Client: The site mixes charged side chains, exposed aromatic rings and small polar groups. How does a minibinder pair those charges and cover those rings without burying polar atoms unsatisfied?

Our target is dynein axonemal light chain 1: MAKATTIKEALSRWEEKTGQKPSDAKEIKLYAQIPPIEKMDASLSTLGNCEKLSLSTNCIEKIANLNGLKNLRILSLGRNNIKNLNGLEAVGETLEELWISYNFIEKLKGIHVMKKLKILYMSNNLVKDWAEFLKLAELPCLEDLVFVGNPLEEKHSAEGNWIDEATKRVPKLKKLDGTPVIKEDEEEES

Our starting binder is: RTIIEKFDPDDDLTISIDKDDNVTVTSSDDDDNVSASLVKKTKSGYLFEVKLNGHEFKVWKPI

Modelled complex:
């Protein structure tokens, strides 16, 4: 019987490995658990000092139980089974980096709650519409976006216009898919 | 040639490929169980297949 690793079990393993109590830790790595983690359960609520949490390379479907992570700046959820962003609002006032590549996200509903997000790595998701992409323009601090491998990007890269069309819609980007965004400055020369 | 794959904010895989296309890989975390092989080598990059703690995925690294 291949039952999932619980957050509690993963934290116990992490504590044994590192000698640190999870409630005191600023950085906690729970990636690639065997068996995979499937649920973000309430044991996460004890991580009040955590600034950096990794849950990448598991089988998580829903973002949940982040309300106790009042100091969280960096969240890694890459290579999971996540379909939407519900649950991220709990850390919207503090999160600066979100690594969520290789999931099944189609819609960016709720992304606007991320007041401090500077870095969004969401390659290899399922976003296909410019209307969804345009929601990223609502992020006041977003500078670095990785979006390669979404259907929207694949279509427009095949047409040769991905960078131009994306940067028009989210003009504050400084980096897109690992490449600095070079903007023609039509304003006054300085 | 040595290639760095950041699979997580603080952790990376160091993938080394020699002149004969022999691949070695190490993780920044000694407790990780990792292996890798070369799937494709082209003018534009390398495609590796990686196993991290039993989880298989591909890594593309442009030249």
């Amino acid at each position: 019987m291949a039952k999932a690793t619980t957050i509690k079990e993963a934290l116990s393993r992490w504590e044994e490995k590192t000698g640190q109590k999870p409630s005191d830790a600023k950085e906690i790595k729970l990636y690639a658990q065997i068996p995979p983690i499937e649920k973000m359960d309430a044991s996460l609520s004890t991580l009040g000092n955590c600034e950096k949490l990794s849950l990448s390379t598991n089988c998580i479907e829903k973002i949940a139980n982040l309300n106790g992570l009042k100091n969280l700046r960096i969240l890694s959820l890459g290579r999971n089974n996540i379909k939407n962003l519900n649950g991220l609002e709990a850390v919207g006032e503090t999160l600066e980096e979100l690594w969520i590549s290789y999931n099944f996200i189609e819609k960016l509903k709720g992304i606007h709650v991320m007041k401090k997000l500077k870095i969004l790595y969401m390659s290899n998701n399922l976003v296909k519409d410019w209307a969804e992409f345009l929601k990223l323009a609502e992020l006041p601090c977003l500078e670095d976006l990785v979006f390669v491998g979404n259907p929207l990007e694949e279509k427009h890269s095949a047409e040769g216009n991905w960078i131009d069309e994306a940067t028009k819609r989210v003009p504050k980007l400084k980096k897109l898919d690992g490449t600095p965004v070079i903007k023609e400055d039509e304003e006054e020369e300085s | 040639r040595t290639i760095i794959e950041k699979f997580d904010p603080d952790d990376d895989l160091t993938i080394s490929i020699d002149k004969d296309d022999n691949v070695t890989v190490t993780s920044s975390d000694d407790d990780d169980n990792v292996s890798a092989s070369l799937v494709k080598k082209t003018k534009s990059g390398y495609l590796f297949e990686v196993k991290l703690n039993g989880h298989e995925f591909k890594v593309w690294k442009p030249i």

Consultant: We can follow that through mutations in the binder and the target residues they touch. Every structure and outcome here is computed, not measured.

Client: Round one is Pro9→Phe + Asp10→Glu + Asp29→Glu + Phe57→Glu. Pro9 rests on target Ile74, Ser76 and Trp99, the aspartates pair with Lys52 and Lys29 respectively, and Phe57 lies against Arg79. Does this weaken or strengthen association?

Consultant: It is predicted to weaken it. No reliable pose emerges, so we cannot single out a mutation.

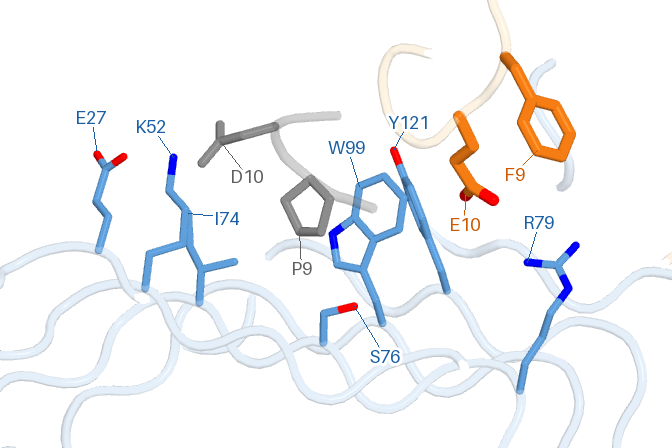
Asp10→Glu and Pro9→Phe overlaid on the earlier pose near target Lys52, Ile74 and Trp99, with old side chains gray, new ones orange and target residues blue. The close-ups each come from a single predicted structure, whose polar contacts are dashed; a bond that most other predictions lack is treated as absent in the text.

Client: Is Asp8→Gln + Leu52→Trp deleterious? Asp8 hydrogen-bonds to target Ser54, Ser56 and Ser76, while Leu52 touches Tyr31 and Ala32.

Consultant: No, it is predicted to be neutral, so we keep the start. The binder shifts, Gln8 trades the serine bonds for Trp99, and Trp52 additionally reaches Thr57. Gains and losses may cancel.

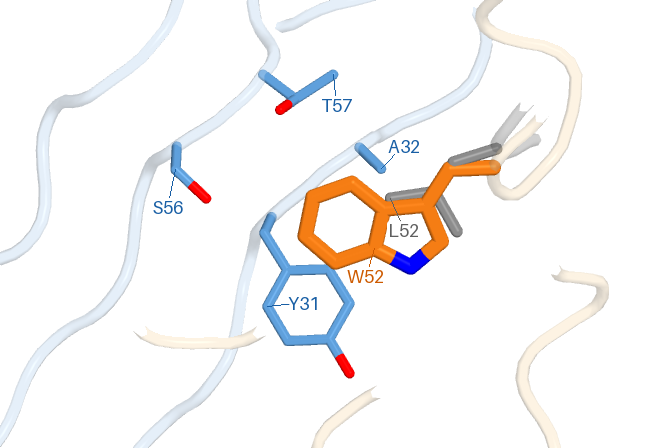
Leu52→Trp beside target Tyr31, Ala32 and Thr57.

Client: Would Pro9→Val + Asp11→Pro + Ser28→Gly + Trp60→Arg bind better or worse? Pro9 sits by target Trp99, Asp11 contacts Lys29 and Tyr31, and the others have no steady partner.

Consultant: Much better, by prediction, and all four enter the working design. The binder repositions, with Val9 against target Gly78, Arg79 and Tyr102, and Pro11 against Tyr31. The new seating may fit better despite losing Asp11's salt bridge, but no mutation earns individual credit.

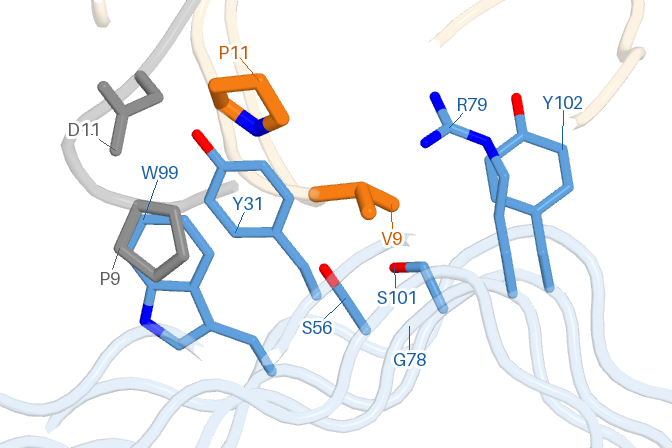
Pro9→Val and Asp11→Pro near target Tyr31, Arg79 and Tyr102, with the old binder overlaid on the new pose.

Client: Does Phe7→Pro + Phe57→Ala cost us anything? Phe7 grazes target Trp99 and Tyr121, and Phe57 meets Arg79.

Consultant: Yes, much predicted binding is lost, with no dependable pose. Proline could disrupt the first strand, and alanine offers the arginine no ring.

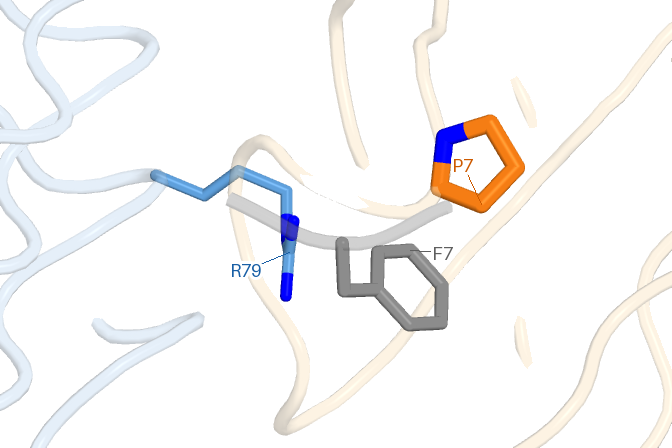
Phe7→Pro, with target Arg79 drawn.

Client: Does Asp8→Phe + Val9→Ile + Leu52→Phe weaken or strengthen association? Asp8 now contacts target Ser101, Ser123 and Tyr121, Val9 meets Gly78, Arg79 and Tyr102, and Leu52 touches Ala32.

Consultant: Neither, in the model, so the working design stands. Phe8 reaches target Val146, Ile9 keeps valine's neighbors, and Phe52 adds Tyr31 and Thr57. Extra packing may merely offset Asp8's lost side-chain bonds.

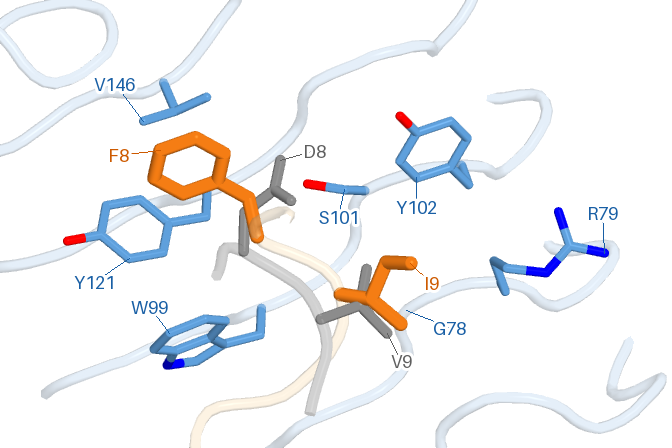
Val9→Ile and Asp8→Phe among target Arg79, Tyr102, Tyr121 and Val146.

Client: Is Arg1→Met + Ile17→Leu + Lys19→Glu deleterious? None of these steadily touches the target.

Consultant: No, it is predicted to be advantageous, and all three join the working design. The replacements have no steady partners either, so contacts do not explain the gain.

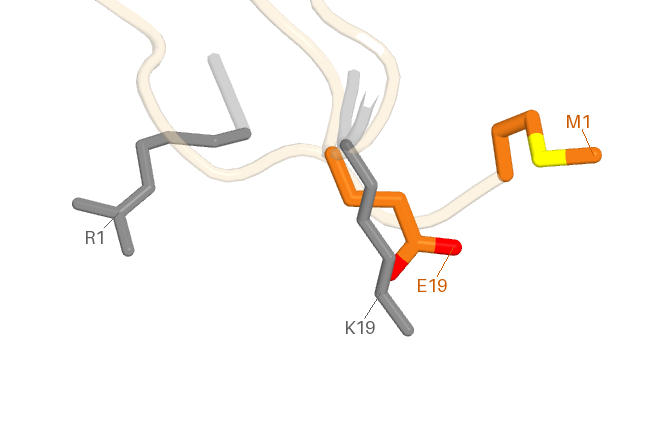
Arg1→Met and Lys19→Glu, with the old binder overlaid on the new pose and no target residue close enough to draw.

Client: Would Asp10→Tyr + Asp31→Tyr + Phe57→Asp bind better or worse? Asp10 now pairs with target Arg79, Asp31 brushes Lys17, and Phe57 covers Thr57 and Arg79.

Consultant: Far worse, the prediction says, and the pose is uncertain. Arg79 loses both its acid partner and its neighboring ring, which Asp57 may be unable to replace.

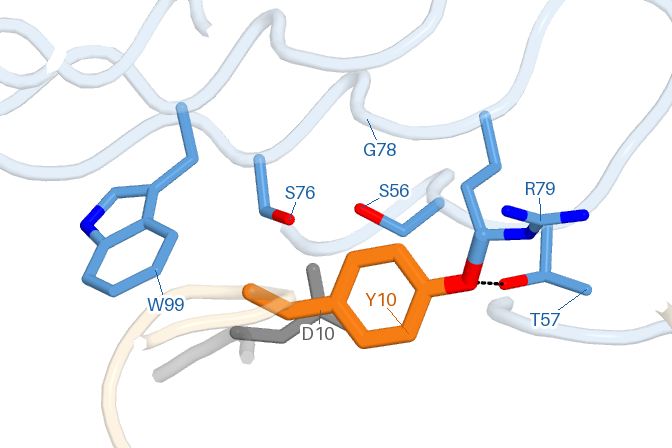
Asp10→Tyr near target Ser56, Arg79 and Trp99.

Client: Does Asp32→Asn + Asn53→Gln cost us anything? Asp32 touches and hydrogen-bonds to target Tyr31, while Asn53 skims Tyr31, Ala32 and Ile34.

Consultant: Yes, the expected loss is large. Gln53 rests on target Ala32, but Asn32 has no steady contact, and binder Gly28 loses its backbone bond to Tyr31. A looser grip on that tyrosine is a plausible cause.

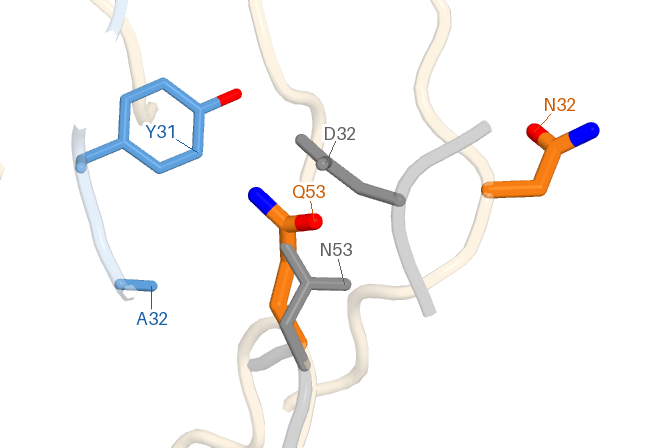
Asn53→Gln and Asp32→Asn beside target Tyr31 and Ala32.

Client: Does Val9→Gln + Gly28→Phe + His55→Tyr + Arg60→Glu weaken or strengthen association? Val9 grazes target Arg79 and Trp99, and Gly28's backbone bonds to Lys29 and Tyr31. His55 contacts Ala32, Gln33, Ile34, Pro36 and Thr57, while Arg60 engages Tyr102 and Glu154.

Consultant: It greatly weakens the modelled association. Gln9 makes only glancing contacts, Phe28 loses the bond to target Lys29, and Tyr55 loses Ile34. Glu60 cannot form the salt bridge to Glu154 and may repel it.

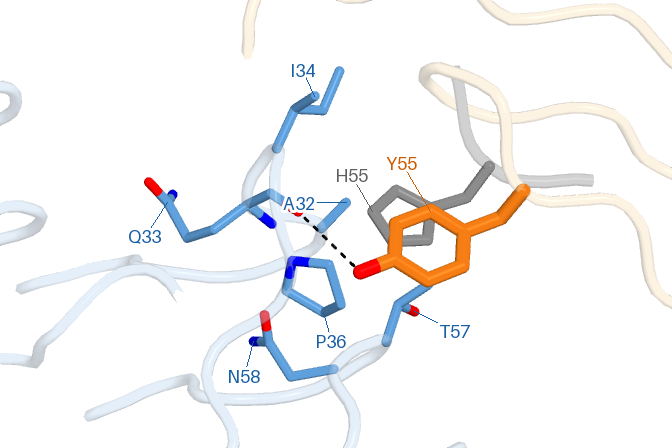
His55→Tyr beside target Ala32, Gln33, Ile34 and Pro36.

Client: Is Asp8→Asn + Asp10→Ser deleterious? Asp8 lies on target Trp99, and Asp10 pairs with Arg79.

Consultant: Yes, it is predicted to be deleterious. Asn8 keeps its contact, but Ser10 only brushes its neighbors. The missing salt bridge is the likelier cause.

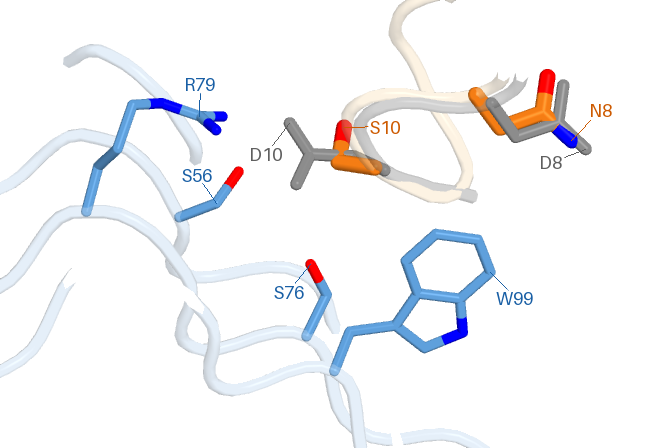
Asp10→Ser and Asp8→Asn near target Arg79 and Trp99.

Client: Would Pro11→Phe + Gly28→Ser bind better or worse? Pro11 now sits on target Ser76 and Trp99, and Gly28 bonds to Lys29 and Tyr31.

Consultant: Much worse, as computed. Phe11 adds target Lys52, Ser54 and Ile74, and Ser28 bonds to both of glycine's partners. However, binder Asp12 loses its salt bridge to Lys52 and approaches Glu27, so added bulk may displace these loops.

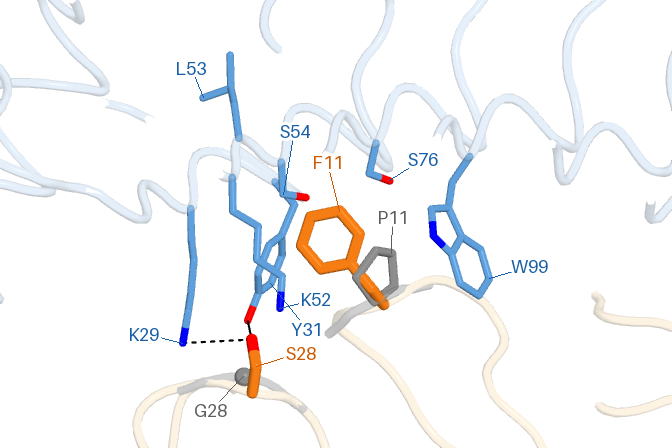
Pro11→Phe and Gly28→Ser among target Lys29, Tyr31, Lys52 and Trp99.

Client: Does Glu5→Gln + Asp30→Glu cost us anything? Neither has a steady target contact.

Consultant: No, it gains predicted binding, and both enter the working design. Neither replacement steadily touches the target, but binder His55 gains a bond to target Ala32, and Arg60 to Asn124 and Gly149. Any benefit seems indirect.

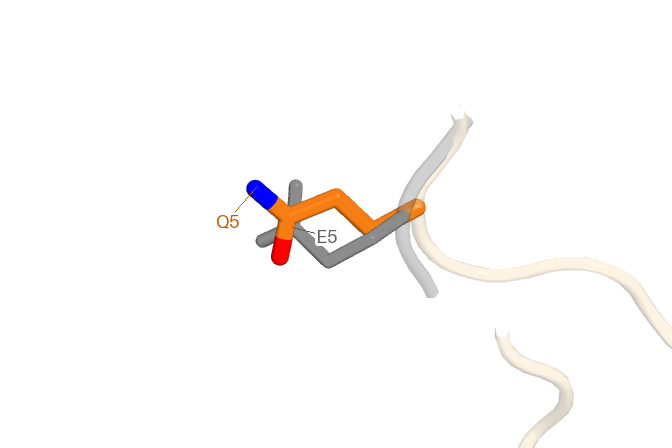
Glu5→Gln, with no target residue close enough to draw.

Client: Does Leu52→Met + Val59→Ser weaken or strengthen association? Leu52 rests on target Tyr31 and Ala32, and Val59 grazes Tyr102.

Consultant: It is expected to weaken it sharply. Both replacements keep those contacts, yet binder Gly28 and Asp29 lose backbone bonds to target Tyr31, and Asp12 loses its salt bridge to Lys29. Altered strand packing might unsettle the loops.

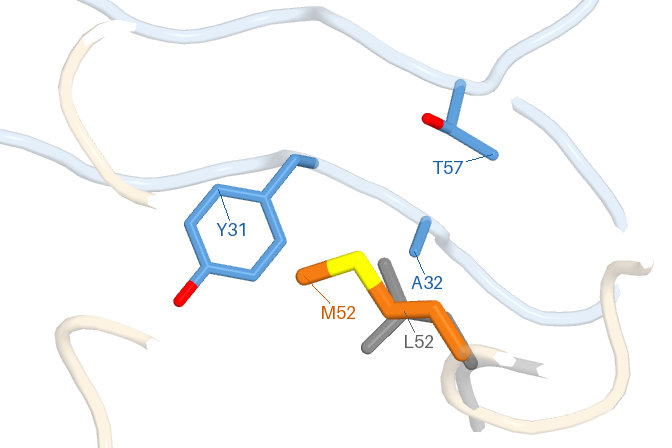
Leu52→Met beside target Tyr31, Ala32 and Thr57.

Client: Is Ser27→Leu + Leu52→Ile + Phe57→Glu + Ile63→Gln deleterious? Ser27 skims target Tyr31, Leu52 meets Tyr31 and Ala32, Phe57 covers Thr57 and Arg79, and Ile63 touches Val146, Val148 and Asp177.

Consultant: Yes, severely so in the prediction, with no trustworthy pose. Making two hydrophobic contacts polar could explain it, though neither is tested alone.

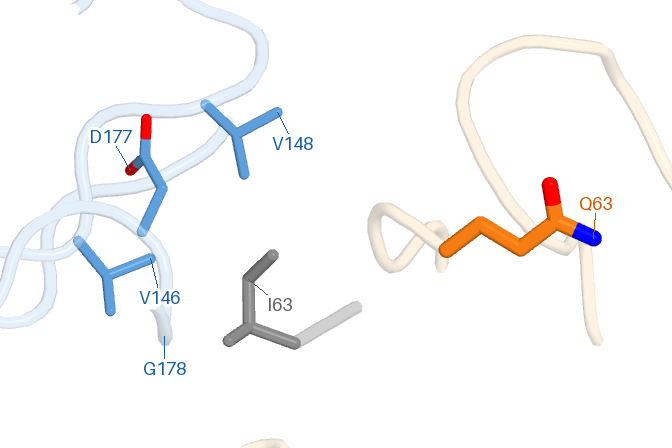
Ile63→Gln overlaid on the earlier pose near target Val146, Val148 and Asp177.

Client: Would Asp10→His + Asp29→Gln + Asp32→Tyr + Ile63→Gln bind better or worse? The aspartates engage target Arg79, Lys17 and Tyr31 respectively, and Ile63 lies on Val146 and Val148.

Consultant: Far worse, by prediction, with no settled pose. Removing two salt bridges alongside other contacts probably leaves too little anchorage.

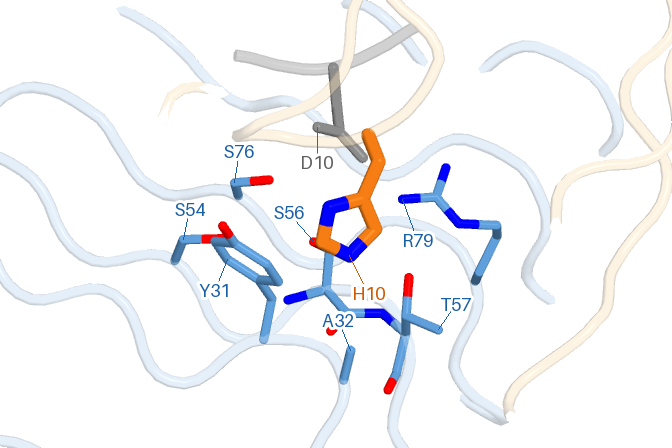
Asp10→His overlaid on the earlier pose near target Ser56, Ser76 and Arg79.

Client: Does Asp12→Met + Asp31→Arg + Arg60→Asn cost us anything? Asp12 bonds to target Lys29 and Ser54 near Glu27, Asp31 touches Lys17, and Arg60 bonds to Tyr102, Asn124, Gly149 and Glu154.

Consultant: Yes, modelled binding falls steeply. Met12 packs widely without polar bonds, Arg31 bonds to target Lys17's backbone, and Asn60 merely grazes Tyr102. Binder Asp10 also loses Arg79. The new contacts apparently cannot replace the charge pairs.

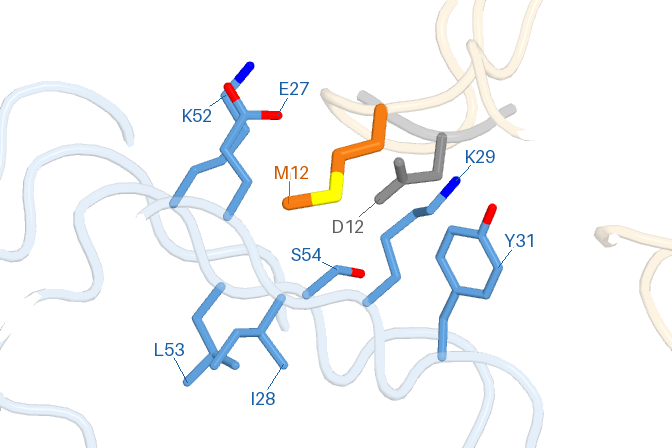
Asp12→Met among target Glu27, Lys29, Lys52 and Ser54.

Client: Does Asp32→Trp + Leu52→Ile + Gly54→Glu weaken or strengthen association? Asp32 bonds to target Tyr31, Leu52 touches Tyr31 and Ala32, and Gly54 brushes Ile34.

Consultant: It greatly weakens predicted association. Trp32 covers target Tyr31 and Ala32 without the hydrogen bond, while Ile52 and Glu54 have no steady contact. The binder shifts and its Asp10 loses Arg79, perhaps because tryptophan crowds the site.

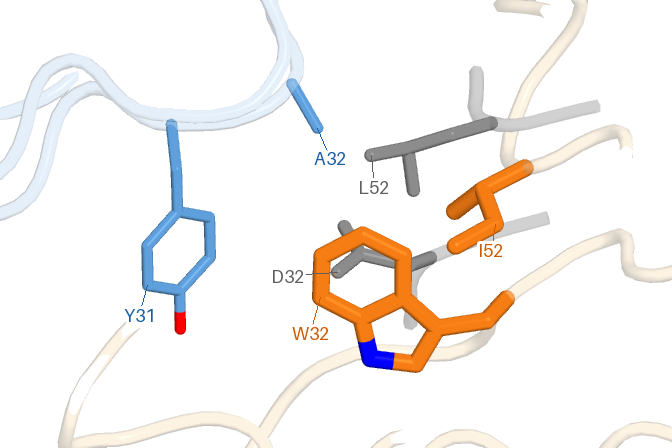
Asp32→Trp and Leu52→Ile near target Tyr31 and Ala32, with the old binder overlaid on the new pose.

Client: Which design comes out best overall?

Consultant: The one combining rounds three, six and twelve. It is predicted to bind far better than the start, with a confidently modelled interface.

Its sequence is: MTIIQKFDVDPDLTISLDEDDNVTVTSGDEDDNVSASLVKKTKSGYLFEVKLNGHEFKVRKPI

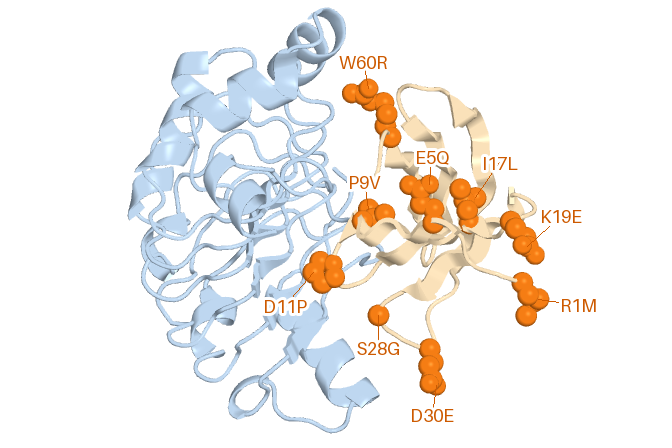
The final complex, with the target pale blue, the binder pale orange and side chains that differ from the start as orange spheres.

Client: So what does this target want from a binder?

Consultant: The predictions favor matched charges: binder Asp10, Asp12 and Asp29 against target Arg79, Lys29 and Lys17, and binder Arg60 and Lys61 against Glu154. They favor surrounding target Tyr31 with hydrogen bonds from Asp32 and the backbone of Gly28 and Asp29, plus a hydrophobic side chain at 52. Leucine serves there, and aromatics appear tolerated, while variants with methionine or isoleucine fare poorly.

Elsewhere they favor compact Pro11 on target Trp99, His55 along the loop from Ala32 to Pro36, Phe57 against Arg79, and Ile63 on Val146 and Val148. They disfavor trading salt bridges for bulk, enlarging positions 11 and 28, replacing Asp32, or making 57 small or acidic. Since mutations always come in groups, each preference is an inference.